The target was a DUF3253 domain-containing protein from Pseudomonadota, of which the sequence may cover only one domain. Its site comprised one face of a helix, neighbouring strands and adjoining loop residues. The binder was a 112-residue nanobody.

Target sequence: MIDSDPIDRISAAIMDYLAIRPQAADSLEGIHHWWINWAGQEAPLEMTQLALESLAAKGQLQVRLLAGREIWSRAPAKQG

Starting binder: EVQLVESGGGLVQAGGSLRLSCVASGITIENLMMAWYRQPPGNERDWVATIYRDRTYYADSVKGRFTVSRDNAKNTLYLQMNSLEPEDTATYYCWDNRRNIWGQGTLVTVSS

Structure prediction before any mutation:
Amino acid sequence: MIDSDPIDRISAAIMDYLAIRPQAADSLEGIHHWWINWAGQEAPLEMTQLALESLAAKGQLQVRLLAGREIWSRAPAKQG
Amino acid sequence: EVQLVESGGGLVQAGGSLRLSCVASGITIENLMMAWYRQPPGNERDWVATIYRDRTYYADSVKGRFTVSRDNAKNTLYLQMNSLEPEDTATYYCWDNRRNIWGQGTLVTVSS
């Protein structure tokens, strides 16, 4: 059994989803409910928010403000 | 056009402090996700610290020693670096997550 930080597990689920659907984009709520298979163990929305911000802080995701909502997507390919 | 210009690098003894600045033009950095990265000689760029709205994030190697902040009136991002170690020697870059734009870098050399 591999014991890992819940934020790390959520982050991995987000990146697994993007590996299959690399152009996917959604709000926090959409990602929380549709990108992550909770298997009956749904974490608070706040943990998904922390995972998204951590991934984006490290350059793996991009956050954009669209119509007053944060929209999260895979970071664009590195330029130079 | 959008530009990020770093400054404040230099030579400092181990245990010393430096404050880096990144002046942005062509964008307003308030509420943007902005970060500092560093590239040690001969190595890849490593993430250092990020500020987004009122939250800050730090790499484990700098936590407790470095502080990222910004001054919205001056449109400037800062990195306060304390308790510097030779391993902190690198070119430090400012980064804008939204546009994936980098500054030109400022060199920090920490001598033993």

All structures and effects on binding were computed, and none was measured. Numbering runs sequentially along each chain rather than by an antibody scheme. Residues belong to the binder unless assigned to the target, and the parent is the best design at that point, initially the starting binder.

## Trial 1

Y52G and Y57R replaced CDR2 tyrosines that hydrogen-bonded to target Glu70 and Glu53, respectively, while N97W replaced a CDR3 asparagine bonded to the backbone of target Ala56, Leu61 and Val63. Introducing them greatly decreased predicted affinity. No reliable pose emerged, perhaps because several polar anchors went at once.

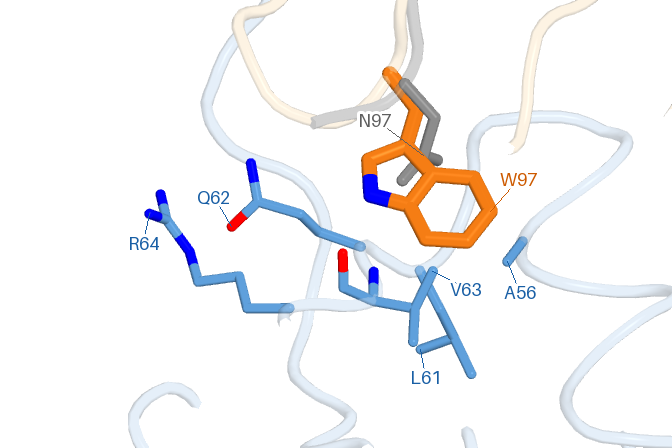
N97W overlaid on the parent's pose near target Ala56, Leu61 and Val63, with the old side chain gray, the new one orange and target residues blue. Only one of the repeated predictions is pictured each time, with dashes for its possible hydrogen bonds; only those that persist from model to model count as bonds in the text.

## Trial 2

Y52Q removed a ring resting on target Glu53, and R98Q changed a CDR3 residue whose backbone bonded to target Gln62. The model indicated impaired binding. Placement was uncertain; glutamine can hydrogen-bond but may lack tyrosine's reach and flat surface.

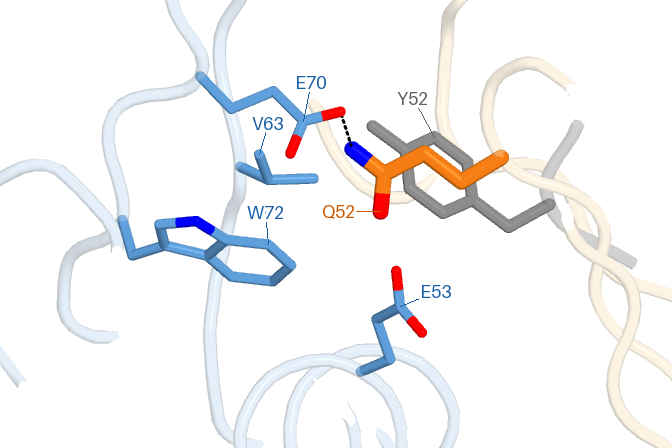
Y52Q near target Glu53, Val63 and Glu70.

## Trial 3

Y52D, R55M and Y57T altered CDR2 residues gathered around target Glu53, with which Arg55 formed a salt bridge. Under these mutations, predicted affinity fell sharply. The complex was poorly defined, plausibly because losing a positive charge and adding a negative one ill suited an acidic patch.

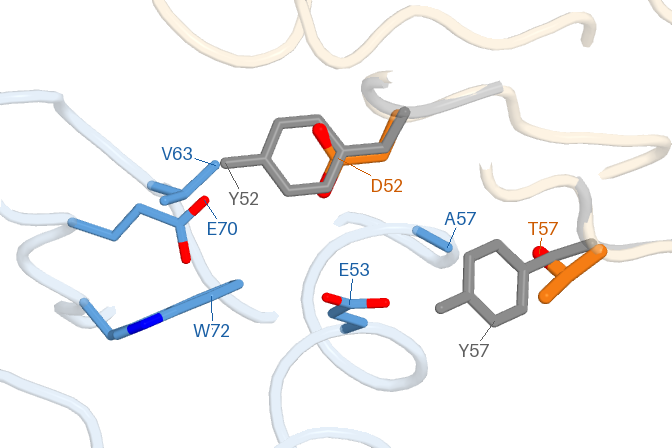
Y57T and Y52D overlaid on the parent's pose near target Glu53, Ala57 and Glu70.

## Trial 4

Y57A removed a ring lying against target Glu53 and Ala57, and N97F replaced the amide that bound the target backbone. Introducing the pair strongly reduced predicted affinity. No dependable pose remained; neither new side chain could supply the original hydrogen bonds.

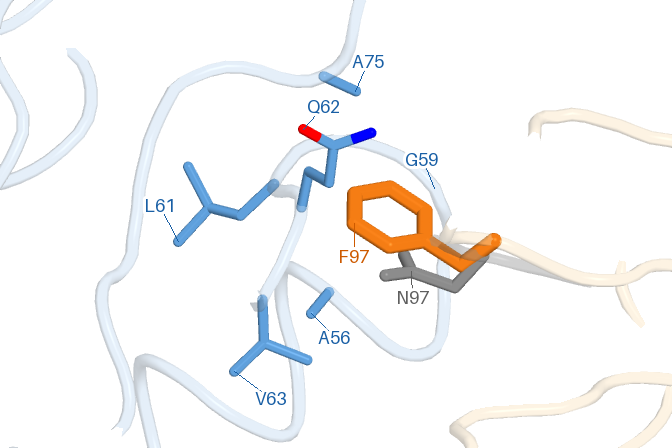
N97F overlaid on the parent's pose near target Ala56, Leu61 and Val63.

## Trial 5

M33F changed a CDR1 methionine touching target Ala56 and Val63, while R98N changed the residue bonded to target Gln62. Modelled binding was severely impaired. The binder could not be placed with confidence, leaving the cause unclear.

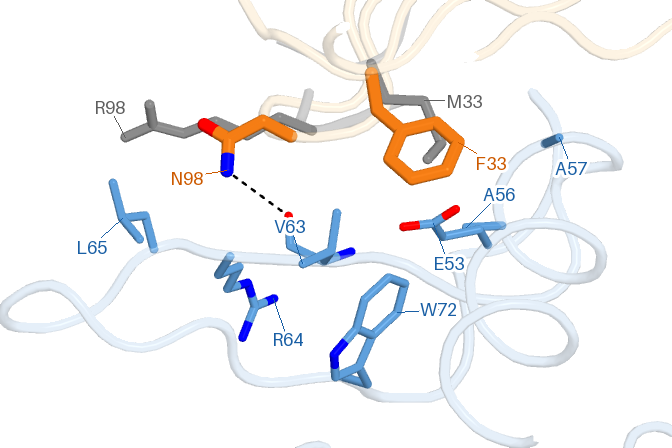
M33F and R98N near target Ala56, Val63 and Arg64.

## Trial 6

L32I altered a CDR1 residue without lasting target contact, R98E reversed the charge beside target Gln62, and N100D changed a CDR3 residue that grazed target Pro76, Ala77 and Gln79. Predicted affinity rose substantially, and this variant became the parent.

Glu98 kept the backbone bond to target Gln62, lay against target Arg64 and gained a hydrogen bond to the backbone of target Leu65. Asp100 settled against target Pro76, Ile32 stayed clear, and Asn97 lost its bond to target Ala56. An acidic CDR3 may suit the vicinity of target Arg64, although no salt bridge was seen there and no mutation was isolated.

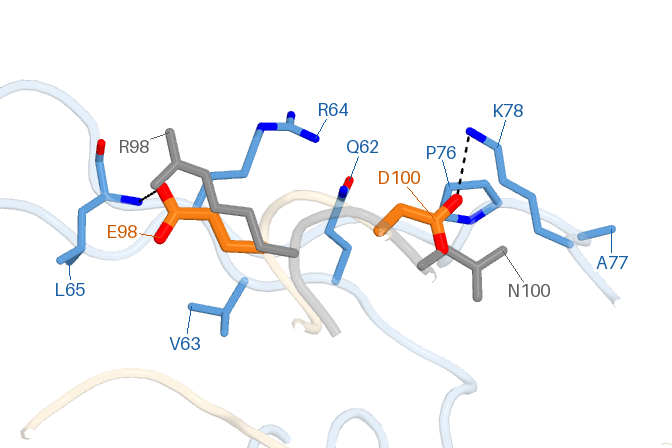
R98E and N100D near target Gln62, Arg64, Leu65 and Pro76.

## Trial 7

T50Y, R53F and Y57K replaced CDR2 residues that bound the backbone of target Ala57, the charge of target Glu70 and the side chain of target Glu53, respectively. Introducing them lowered predicted affinity considerably. No trustworthy pose resulted; tyrosine may have crowded the helix, and phenylalanine could not form a salt bridge.

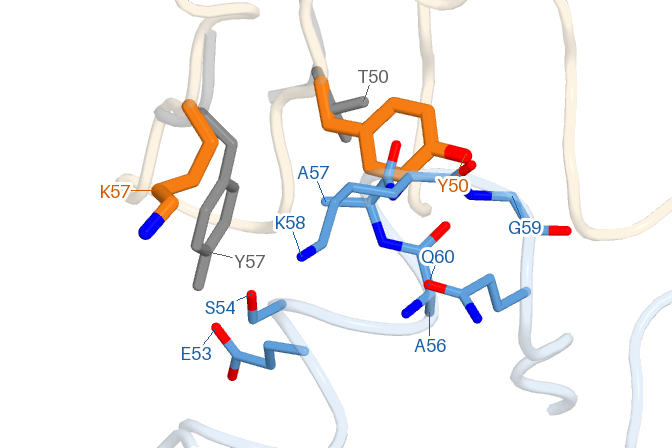
Y57K and T50Y overlaid on the parent's pose near target Glu53, Ser54 and Ala57.

## Trial 8

T28I changed a CDR1 residue with no persistent contact, and E98R restored arginine where glutamate had engaged target Gln62, Arg64 and Leu65. The model indicated much weaker binding. Arg98 retained the first two contacts but lost the bond to target Leu65, and Met33 left target Val63. Like charges meeting at target Arg64 were a likely cause, though an indirect effect of T28I remained possible.

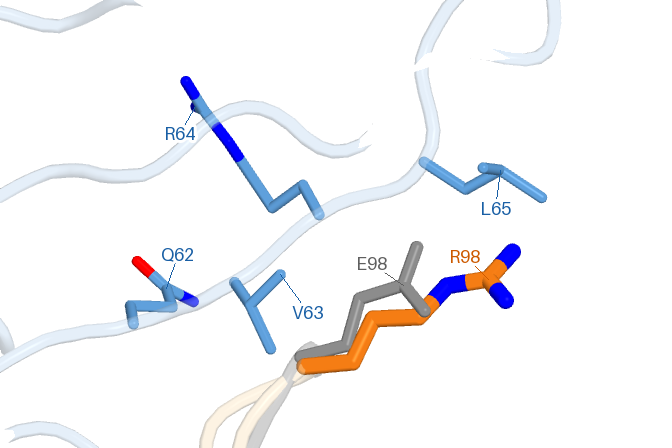
E98R near target Gln62, Arg64 and Leu65.

## Trial 9

R55S and Y57L replaced polar partners of target Glu53, with Arg55 also touching target Leu50 and Tyr57 covering target Ser54 and Ala57. Predicted affinity dropped steeply. The pose was unresolved, consistent with shorter side chains leaving the helix's glutamate poorly paired.

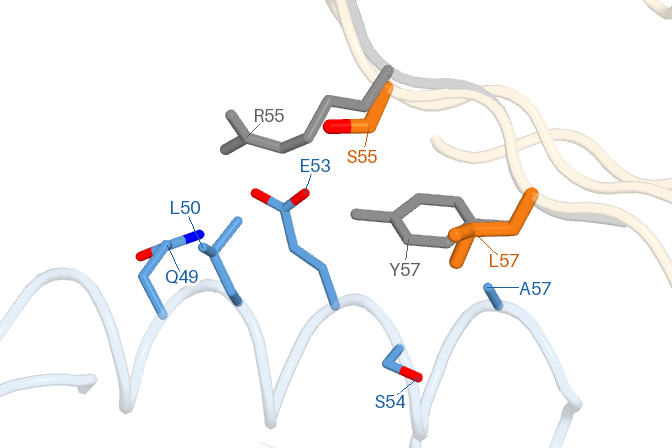
Y57L and R55S overlaid on the parent's pose near target Leu50, Glu53 and Ala57.

## Trial 10

Y52N and Y57R replaced the tyrosines bonded to target Glu70 and Glu53, and E98W replaced the glutamate beside target Arg64. Introducing them greatly weakened predicted binding. No convincing complex formed, so an extra positive charge apparently could not offset the combined losses.

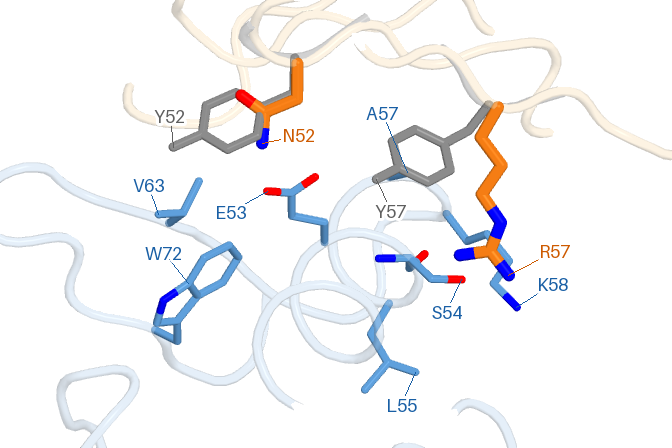
Y52N and Y57R overlaid on the parent's pose near target Glu53, Ala57 and Val63.

## Trial 11

Y52L, R55Y and Y57G again changed the cluster surrounding target Glu53. Modelled binding was far poorer. The binder adopted a different pose, with Leu52 on target Met47, Tyr55 on target Ala43, Pro44 and Met47, and Gly57 making no stable contact. The polar cluster had probably helped fix the original orientation.

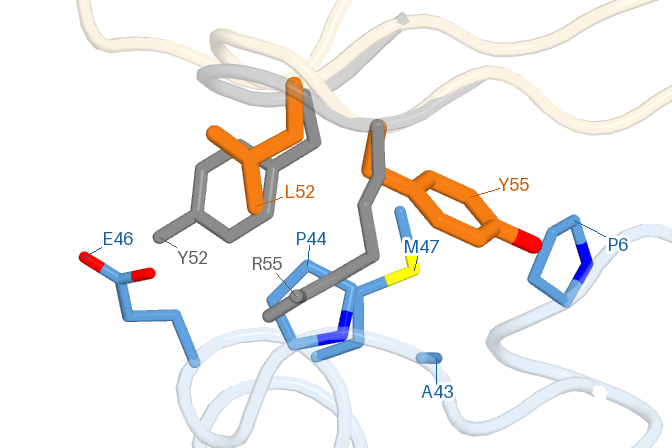
R55Y and Y52L near target Ala43, Pro44 and Met47, with the parent overlaid on the new pose.

## Trial 12

M33F replaced the methionine on target Ala56, Ala57 and Val63, and D100N neutralized the aspartate on target Pro76. Under this pair, predicted affinity declined markedly. Phe33 additionally reached target Glu53, while Asn100 and framework Tyr37 bonded to the backbone of target Ala77 and Ala57, respectively. However, Arg55 left target Leu50, Tyr57 left target Ala57, and Glu98 lost its bond to target Leu65. The new contacts may have come at the cost of overall fit.

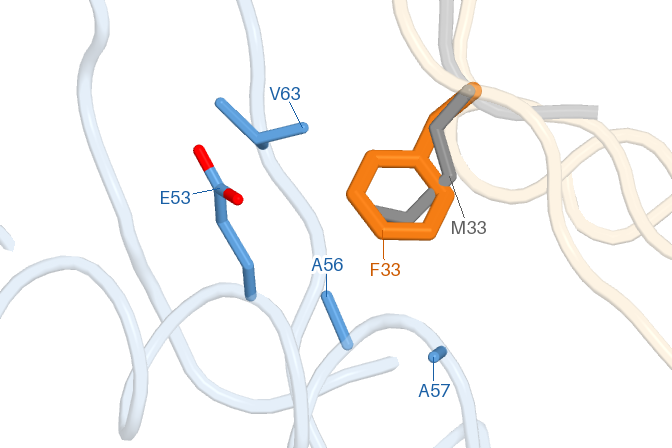
M33F near target Glu53, Ala56, Ala57 and Val63.

## Trial 13

R53I removed the salt bridge to target Glu70, and N97F removed hydrogen bonds to the backbone of target Leu61 and Val63. Introducing them caused a large predicted loss of affinity. Placement became unreliable, presumably because hydrocarbon side chains could not satisfy these polar groups.

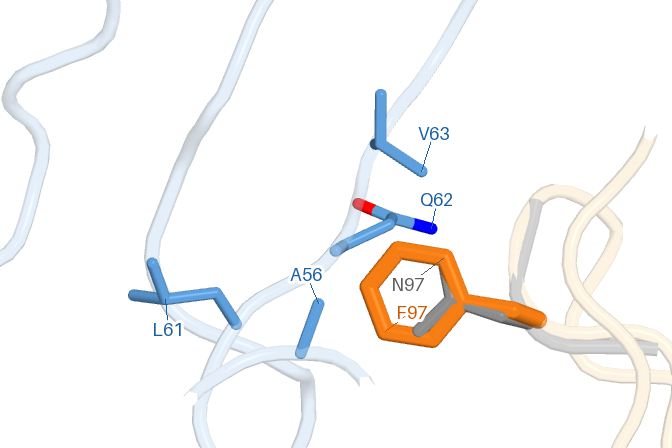
N97F overlaid on the parent's pose near target Leu61, Gln62 and Val63.

## Trial 14

R53T, Y57F and D100F changed the partners of target Glu70, Glu53 and Pro76, respectively. The model indicated strongly impaired binding. Phe57 preserved the ring's packing but not its hydrogen bond, Thr53 made no regular contact, and Phe100 touched target Gln62 and Pro76. The Arg55 contact with target Leu50 and the Glu98 bond to target Leu65 also disappeared. Packing seemed a poor substitute for polar pairing.

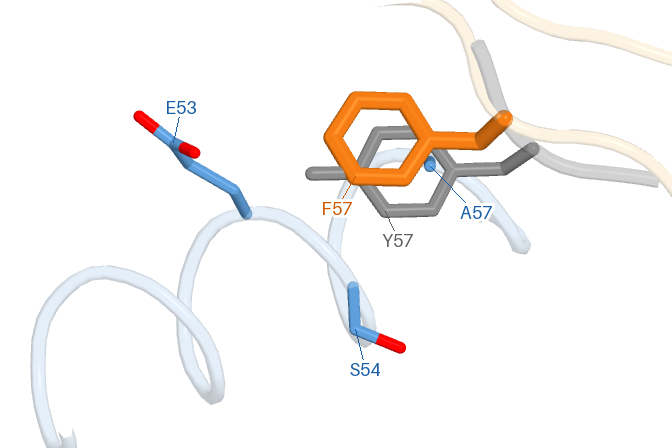
Y57F near target Glu53, Ser54 and Ala57.

## Trial 15

N97H, E98R and D100N altered the CDR3 residues running along target Leu61 to Leu65 and touching target Pro76. Predicted affinity moved far downward. No credible pose was found, in keeping with a preference for a compact amide and acidic neighbours in this loop.

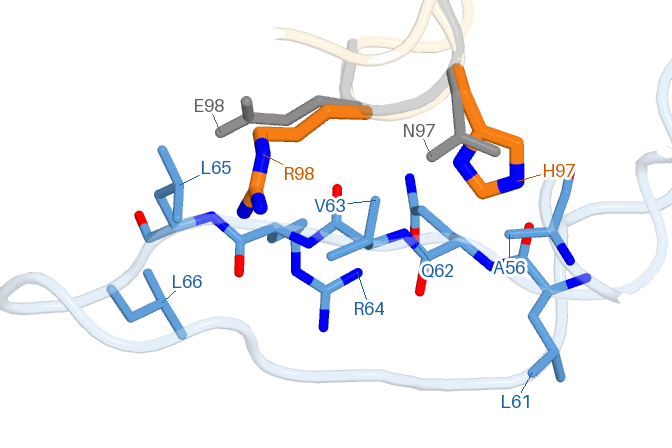
N97H and E98R overlaid on the parent's pose near target Leu61, Val63 and Arg64.

## Trial 16

T50S trimmed the threonine bonded to target Ala57, while Y52F and R53L removed polar groups directed at target Glu70. Introducing them decreased predicted affinity. Ser50 only brushed target Ala57; Phe52 and Leu53 both touched target Glu70, and Phe52 also met target Val63. Arg55 lost target Leu50, and Glu98 its bond to target Leu65. Covering a carboxylate without pairing it was probably unfavourable.

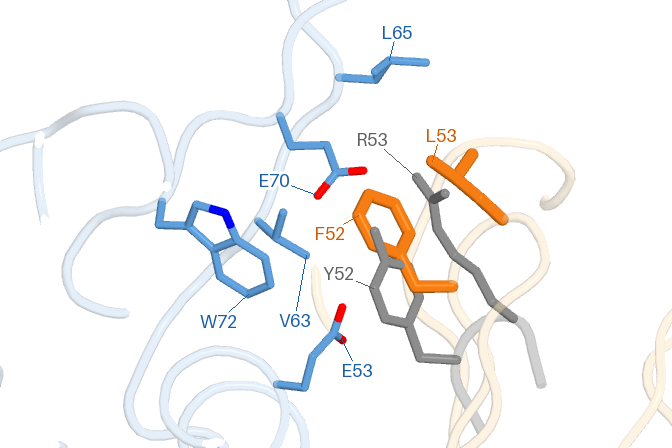
Y52F and R53L near target Val63 and Glu70.

## Trial 17

Y52H, N97Q and D100N made polar exchanges at residues contacting target Glu70, the backbone of target Leu61 and Val63, and target Pro76, respectively. Modelled binding deteriorated greatly. The pose was uncertain, suggesting that polarity was insufficient without matching length and geometry.

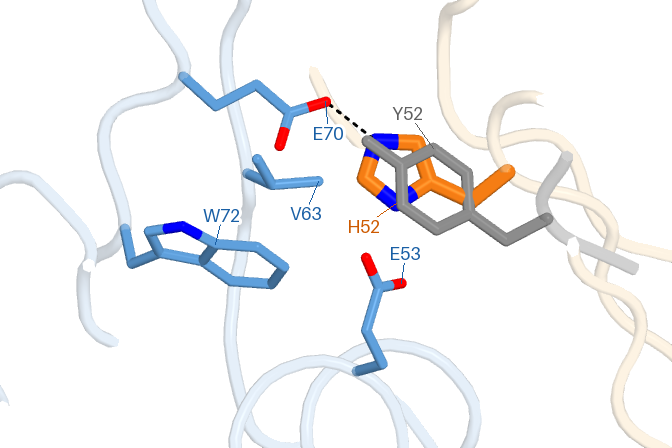
Y52H near target Glu53, Val63 and Glu70.

## Trial 18

R53E reversed the charge paired with target Glu70, and Y57F removed the hydroxyl bonded to target Glu53. Under these mutations, predicted affinity fell heavily. No secure pose survived, possibly because repulsion compounded the lost hydrogen bond.

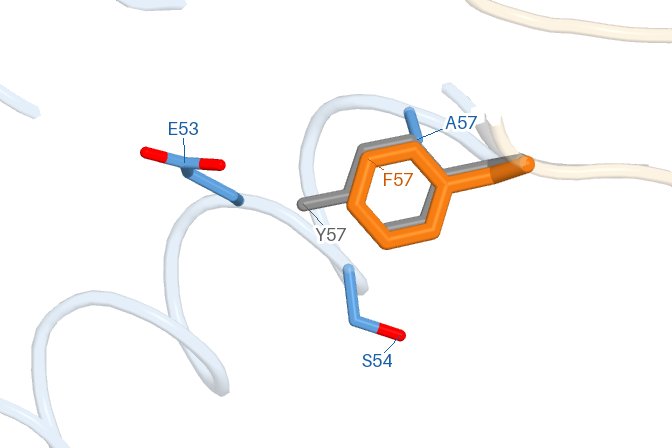
Y57F overlaid on the parent's pose near target Glu53, Ser54 and Ala57.

## Trial 19

T50S removed a methyl group from the residue bonded to target Ala57, and W95H shrank a CDR3 tryptophan lying on target Gly59. Introducing them increased predicted affinity, and both were retained. Ser50 kept the hydrogen bond and packing, His95 had no sustained contact, and Met33 gained target Glu53 while losing target Val63. These contacts did not explain the gain, and neither mutation could be credited alone.

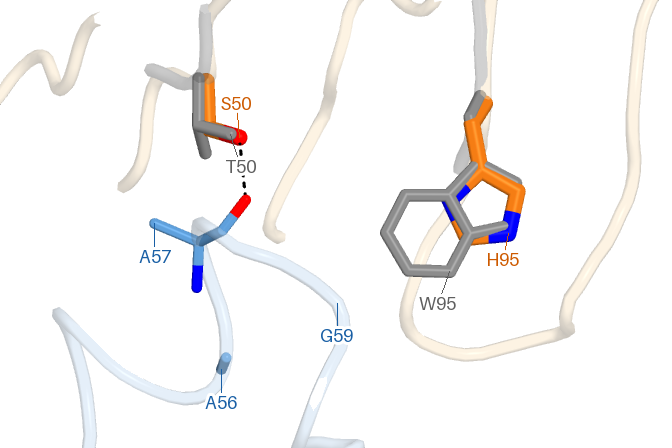
T50S and W95H near target Ala56, Ala57 and Gly59.

## Final design and target preferences

The best design came from trial 19 and carried L32I, T50S, W95H, R98E and N100D. Its modelled interface was confident, and its predicted binding far exceeded that of the start.

Final binder: EVQLVESGGGLVQAGGSLRLSCVASGITIENIMMAWYRQPPGNERDWVASIYRDRTYYADSVKGRFTVSRDNAKNTLYLQMNSLEPEDTATYYCHDNERDIWGQGTLVTVSS

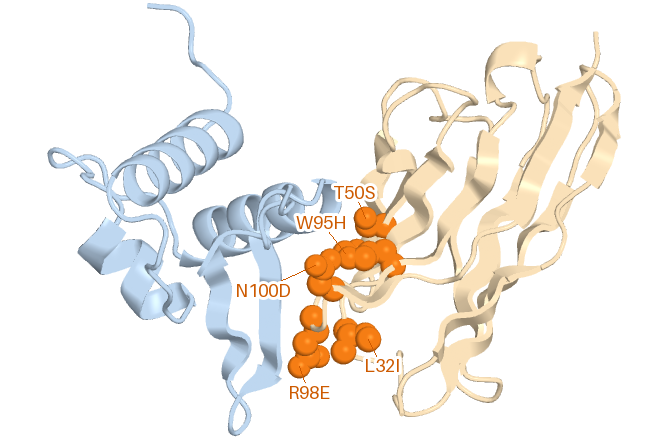
The whole final complex, with the target pale blue, the binder pale orange and side chains differing from the start as orange spheres.

The predictions favoured a CDR2 that paired the target's glutamates with positive charges and aromatic hydroxyls: Arg55 and Tyr57 for target Glu53, and Arg53 and Tyr52 for target Glu70. Around target Ala56 and Ala57, they favoured flexible Met33, framework Trp47 and a small hydroxyl side chain at position 50. In CDR3, they favoured Asn97 against the target's strand backbone, Glu98 beside target Arg64 and Leu65, and Asp100 at target Pro76, whereas the Trp95 contact appeared dispensable.

Designs fared worse in the predictions when they stripped polar groups from the CDR2 anchors, put acids near the target's glutamates, enlarged residues 33, 50 or 97, or removed the CDR3 negative charges. Because every trial combined mutations, these preferences were inferred from recurring patterns rather than from single substitutions.